# Substitutions in an antibody Fv directed at a helix-turn-helix protein

The target, a helix-turn-helix domain protein from Acidobacteriaceae: MNLSSVGIPSNTNGQDASVNQSYSLPRDISSRFGRRLRELRQSRNLTQLAMAEQFGIDRSFISDVECGRKSISLPTLEVMALGFKLSLSDILRGI

The starting antibody Fv: VH: QVQLQQPGTELVNPGASLKMSCKTSGYSVYYLIIHWVKQTPGQGLEWIGAIQAIADYTSYSQKFKGKATLTTDTSSSTAYMQLSSLTSEDSAVYYCARQRGEFLAYWGQGTSVTVSS VL: QIVLTQSPSSLAVSVGEKVTLSCKSSQSLLNEEAQKNLLAWYQQKSGRSPKLLLHWASTRESGVPDRFTGSGSGTDFTLTISSVKAEDLAVYYCQQRLESPSTFGGGTKLEIK

In silico complex, binder last:
């Protein structure tokens, strides 16, 4: 895999001309995942309450993750992916 | 029927740590959402935090961050709360409670903690 | 954090009287998505752990007598005991779970004359 093709500089000295100045990430990873999670939930017409009931996950936790206040572990990500019936790559799509 | 067993009384020295148990029966602690609540004599109830092992999730009231640590042991189906650096202000009854839906439907009998002065 | 203020702090009534207990919240407890209030009421008898009486502000928990009713929405909530029995001697607490940290009211002590 060529690291330059994903916007990550391949040059260890950090002077790679391919550092994409137009490439921007809107927020930290927790905020970006939180937005993705909210979109997935809302696209299925689920309230946070309904998601909590269906996934067996605390509603306050869902709220904290969606707002970017809590980071998420891989085991918890797997629980969410299973609940949405998505692969791990699909739940992370576009972030 | 879900039951939460707590030890009844703990006498501890100032400055020590105390790890108290909340043994669950009927369902594995792995799936439960366990809350911890402090009650001082003659005072109200005060939420400490909650833990859900399957979600790898803990949450604390700001007042108790650094004071309380919540863990579980799935093999013994037990939730734990550790209180550090005990003072007389920590003397209280401590409840564990299991969430059902959004609210605390099942409560342990409480652990009465006395920090010797 | 959300503050719950209960009133009165205590009262004494005779068996058979109607009692109304107040819980006021510093913020609305209405979850807009679900259109439900994230408030519960608990009863705690002396020497016992709290017992859930009402959830979602007005829904009785299984086994709770129908003389206990909850009402209100947003910031103002009440617990009504339509005809008090001697066994209702307890402290009554409200709790919100709209936001973390969850908080309780200071309690109302009900005594029976």

The site comprised helical residues, including Arg41, Leu49, Arg59 and Phe61, and loop residues, including Gly56 to Asp58, Lys70 and Ser73. Binder residues are marked heavy or light and numbered sequentially along each chain; unmarked residues are the target's. All structures and effects on binding were computed, not measured.

## 1. Heavy Ser59Gly/light Arg97Phe

This variant was predicted to bind far less avidly than the starting design, which remained the running best. In CDR-L3, light Arg97 had formed a salt bridge with Asp58 and hydrogen bonds with Arg59 and Ser60, while heavy Ser59 in CDR-H2 had grazed Lys70. The variant could not be placed reliably. Phenylalanine cannot pair with a carboxylate, a plausible cost, although the glycine may have contributed.

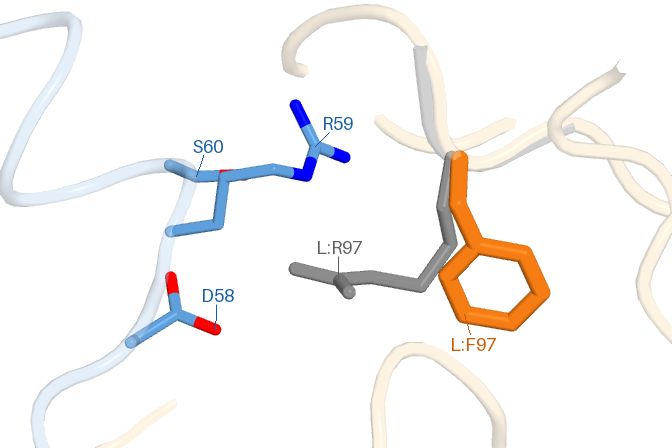
Light Arg97Phe laid onto the earlier design's pose near Asp58, Arg59 and Ser60, with the old side chain gray, the new one orange and target residues blue. In every panel, a dashed line is a polar contact in that particular model; the text goes by what most predictions agree on, which may be fewer bonds.

## 2. Heavy Ile33His/Gln99Val

These substitutions seemed to diminish predicted affinity sharply. Both original residues had met Asp58: heavy Ile33 in CDR-H1 by packing, heavy Gln99 in CDR-H3 by a hydrogen bond that valine's side chain cannot make. No dependable complex emerged, and the two effects could not be separated.

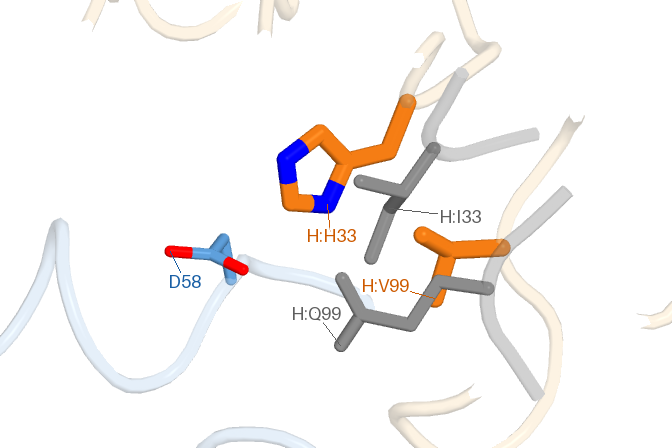
Heavy Ile33His/Gln99Val with target Asp58.

## 3. Heavy Asp56Ser/light Leu38Gln

Modelled binding deteriorated after this pair of substitutions. Heavy Asp56 in CDR-H2 had rested against Ser73, and light Leu38 in CDR-L1 had brushed Arg59. The variant's position on the target was uncertain, so the contacts did not reveal the cause.

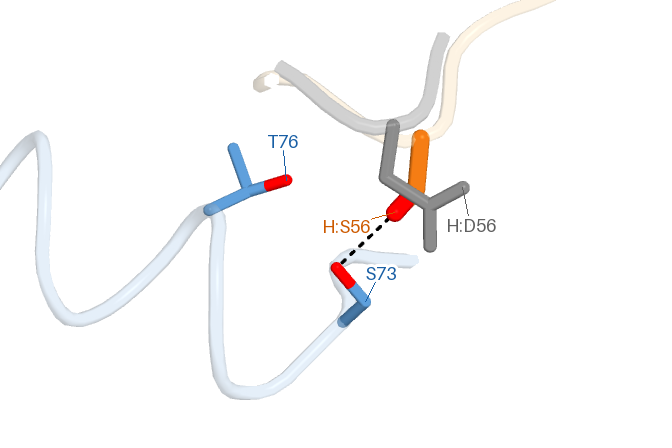
Heavy Asp56Ser with target Ser73 and Thr76.

## 4. Heavy Gly101Ser/light Asn31Asp

The computed outcome of these changes was an improvement, and the variant became the running best. Neither original residue had touched the target consistently. Heavy Ser101 in CDR-H3 now lay at the edge of Glu53, and light Asp31 in CDR-L1 just reached Arg59, where a negative charge may have been welcome. Nearby, heavy Glu102 gained a hydrogen bond to the Arg59 backbone and heavy Ile33 met Ile57, while heavy Gln52 lost its bond to the Asp58 backbone. Neither substitution could be credited alone.

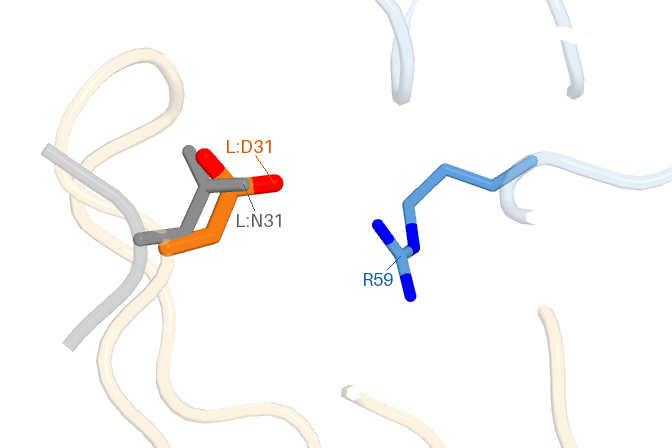
Light Asn31Asp with target Arg59.

## 5. Heavy Ala55Pro/Glu102Ile

This variant was expected to bind much less avidly than the running best. Heavy Pro55 in CDR-H2 lay against Ile57, Phe61 and Thr76, but the alanine's backbone hydrogen bond to Thr76 disappeared. In CDR-H3, heavy Ile102 kept the glutamate's contact with Leu49 but neither packed against Arg59 nor bonded to its backbone. The heavy Gln99 bond to Asp58 and the heavy Thr58 bond to Lys70 also went. New contacts, including hydrogen bonds elsewhere, apparently did not compensate.

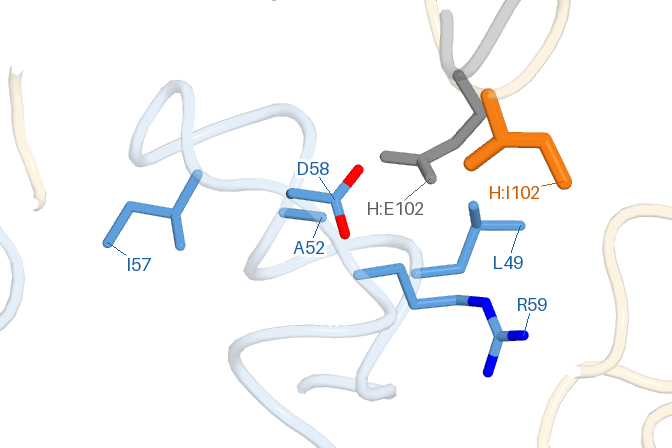
Heavy Glu102Ile with target Leu49, Ala52, Ile57, Asp58 and Arg59.

## 6. Light Leu38Val

Light Leu38Val appeared to cut predicted affinity severely. In the running best the leucine packed against Arg59, which the shorter valine scarcely reached. Heavy Glu102 lost its bond to the Arg59 backbone, light Lys36 left Leu49, and heavy Ile33 left Ile57. The leucine's length probably supported both the arginine and the surrounding interface.

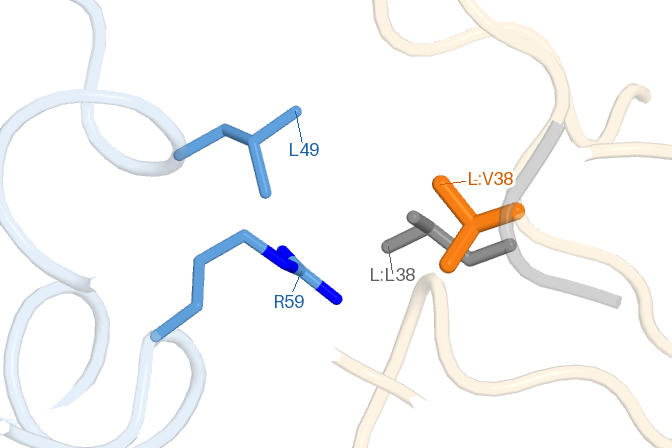
Light Leu38Val with target Leu49 and Arg59.

## 7. Heavy Asp56Glu

Modelled binding remained comparable after heavy Asp56Glu, which was not retained. The aspartate had hydrogen-bonded to Ser73 and touched Pro75; the glutamate merely rested against Ser73. The heavy Ile54 backbone gained bonds to Ser73 and Thr76 as heavy Ala55 lost its bond to Thr76. The loop seemed to accommodate the longer acid by exchanging partners.

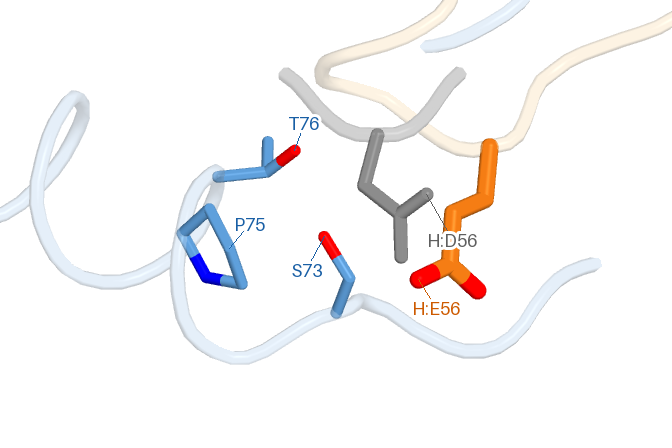
Heavy Asp56Glu with target Ser73, Pro75 and Thr76.

## 8. Heavy Glu102Phe

The computed result of heavy Glu102Phe was a steep decline in binding. The glutamate had packed against Leu49 and Arg59 and bonded to the Arg59 backbone, whereas the variant found no well-defined position. Like isoleucine earlier, phenylalanine offered no polar tip for that bond, and its ring may also have been too bulky.

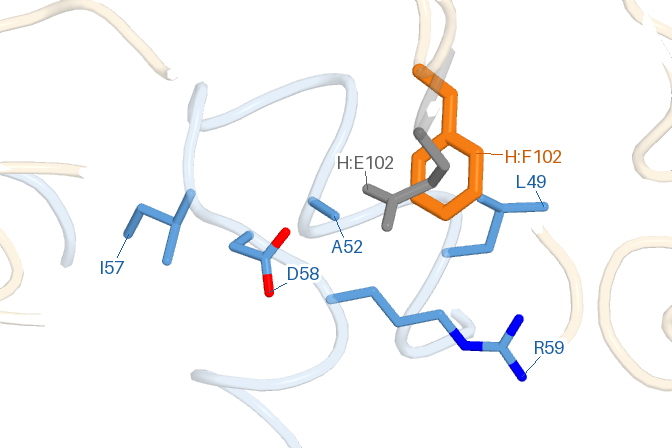
Heavy Glu102Phe with target Leu49, Ala52, Ile57, Asp58 and Arg59.

## 9. Heavy Ile54Val

The heavy Ile54Val variant was predicted to bind far more avidly than the running best, and replaced it. Both isoleucine and valine at this CDR-H2 position only skimmed Pro75 and Val79. Elsewhere, light Ala34 gained contact with Thr47. The contacts did not explain so large an effect.

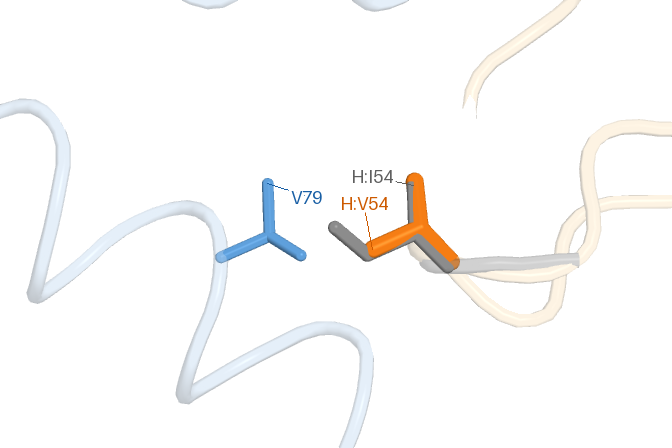
Heavy Ile54Val with target Val79.

## 10. Heavy Ser59Thr

Heavy Ser59Thr seemed to lower predicted affinity. The serine's faint contact with Lys70 vanished, as did the backbone hydrogen bond from neighboring heavy Thr58 to that lysine. The branched side chain may have shifted this stretch of CDR-H2.

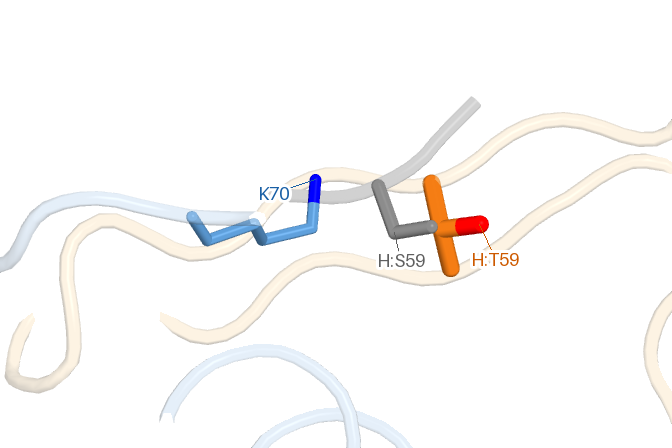
Heavy Ser59Thr with target Lys70.

## 11. Light Lys36Gln/Arg97Ser

Modelled binding deteriorated greatly after these substitutions. Light Gln36 in CDR-L1 preserved the lysine's packing against Leu49. Light Ser97 kept the backbone bond to Arg59 but lost the salt bridge with Asp58, and CDR-H2 lost its hydrogen bonds to Ser73 and Lys70. The missing salt bridge was the likelier cause, in keeping with variant 1, although light Arg97 was never replaced alone.

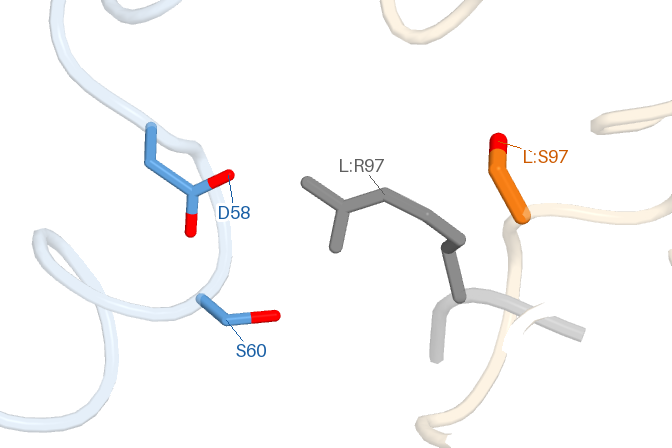
Light Arg97Ser with target Asp58 and Ser60.

## 12. Heavy Ser59Arg

The computed outcome of heavy Ser59Arg was a decline. Where the serine had grazed Lys70, the arginine formed a salt bridge with Asp58, and heavy Glu102 gained one with target Arg59. However, heavy Thr58 again lost its bond to Lys70, and heavy Asp56 its bond to Ser73. As with threonine, a larger residue seemed to unsettle CDR-H2, here outweighing the new charge pairs.

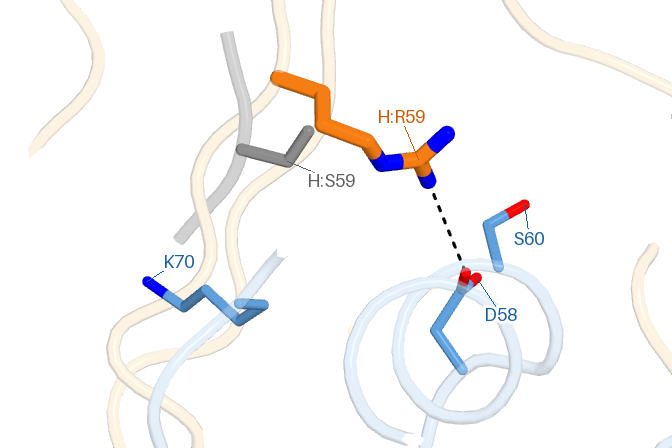
Heavy Ser59Arg with target Asp58, Ser60 and Lys70.

## 13. Heavy Tyr57Leu/light Leu98Phe

This variant was expected to bind far less avidly than the running best. Heavy Tyr57 in CDR-H2 had lain against Phe61 and Asp58 and hydrogen-bonded to the latter; leucine retained only the Phe61 contact. The heavy Thr58 bond to Lys70 was also lost. In CDR-L3, light Phe98 preserved the backbone bond to Arg59. Removal of the tyrosine was thus the more probable cause, though it was not isolated.

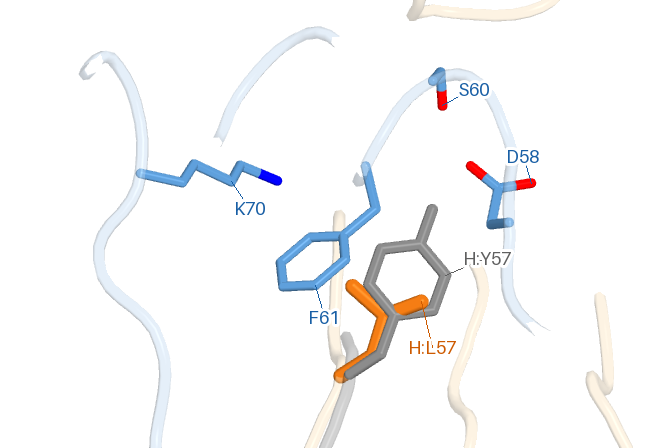
Heavy Tyr57Leu with target Asp58, Ser60, Phe61 and Lys70.

## 14. Heavy Glu102Gln

Heavy Glu102Gln appeared to leave predicted affinity intact and was not carried forward. Glutamine kept the packing against Leu49 and Arg59 and the bond to the Arg59 backbone. It added hydrogen bonds to Glu53 and the Ile57 backbone and removed a negative charge near Asp58, while light Leu38 lost touch with Leu49. Set beside isoleucine and phenylalanine, this suggested that length and hydrogen bonding mattered more here than charge.

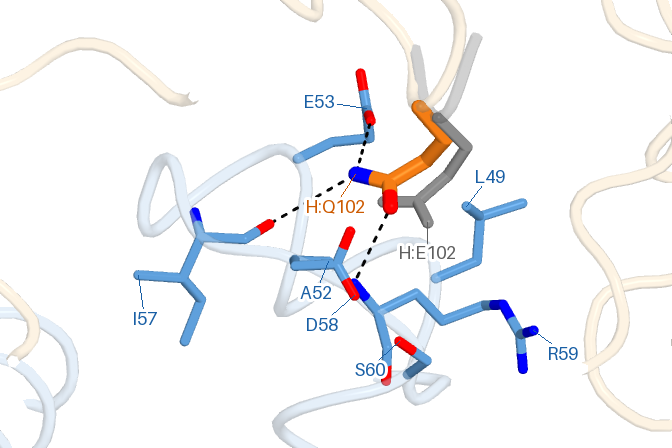
Heavy Glu102Gln with target Leu49, Ala52, Glu53, Ile57, Asp58, Arg59 and Ser60.

## 15. Heavy Gln52Leu/Asp56Val

Modelled binding deteriorated drastically after these CDR-H2 substitutions. Heavy Gln52 had bonded to the Gly56 backbone and packed against Ile57, while heavy Asp56 had bonded to Ser73. The variant had no reliable placement. Neither aliphatic side chain could supply those bonds, and either loss may have mattered.

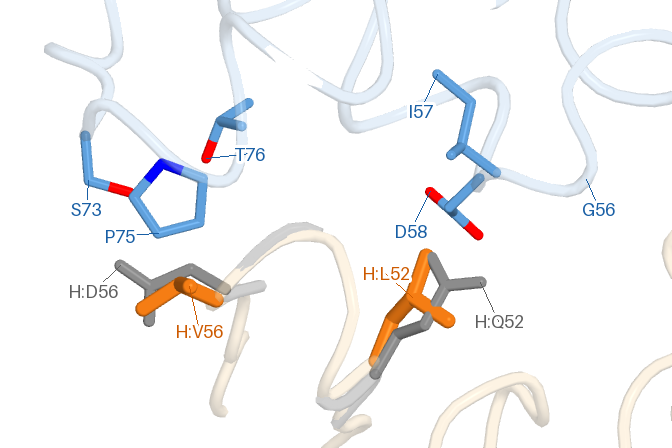
Heavy Gln52Leu/Asp56Val laid onto the earlier design's pose near Gly56, Ile57, Asp58, Ser73, Pro75 and Thr76.

## The final design and the target's preferences

The best design overall was variant 9, combining heavy Ile54Val/Gly101Ser with light Asn31Asp. It was predicted to bind far better than the starting design, through a confidently modelled interface in which heavy Ser101 hydrogen-bonded to Glu53.

Its sequence: VH: QVQLQQPGTELVNPGASLKMSCKTSGYSVYYLIIHWVKQTPGQGLEWIGAIQAVADYTSYSQKFKGKATLTTDTSSSTAYMQLSSLTSEDSAVYYCARQRSEFLAYWGQGTSVTVSS VL: QIVLTQSPSSLAVSVGEKVTLSCKSSQSLLDEEAQKNLLAWYQQKSGRSPKLLLHWASTRESGVPDRFTGSGSGTDFTLTISSVKAEDLAVYYCQQRLESPSTFGGGTKLEIK

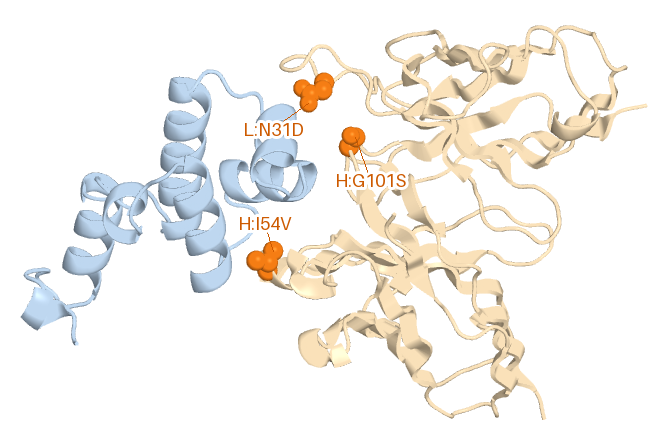
The final complex, with the target pale blue, the binder pale orange and side chains that differ from the start as orange spheres.

The predictions favored polar partners around Asp58: arginine at light 97, tyrosine at heavy 57 and glutamine at heavy 99, although each was replaced only alongside another substitution. Beside Leu49 and Arg59, they favored leucine over valine at light 38, and glutamate or glutamine at heavy 102. Light Glu33, which paired with Arg41, went untested.

Along CDR-H2, the models preferred valine at heavy 54 and serine at heavy 59, and accepted either acid at heavy 56. The hydrogen bonds from heavy Gln52 to Gly56 and heavy Thr58 to Lys70 appeared worth preserving. The predictions argued against replacing hydrogen-bonding side chains with hydrophobic ones, shortening light Leu38, or enlarging heavy Ser59, even to gain a salt bridge.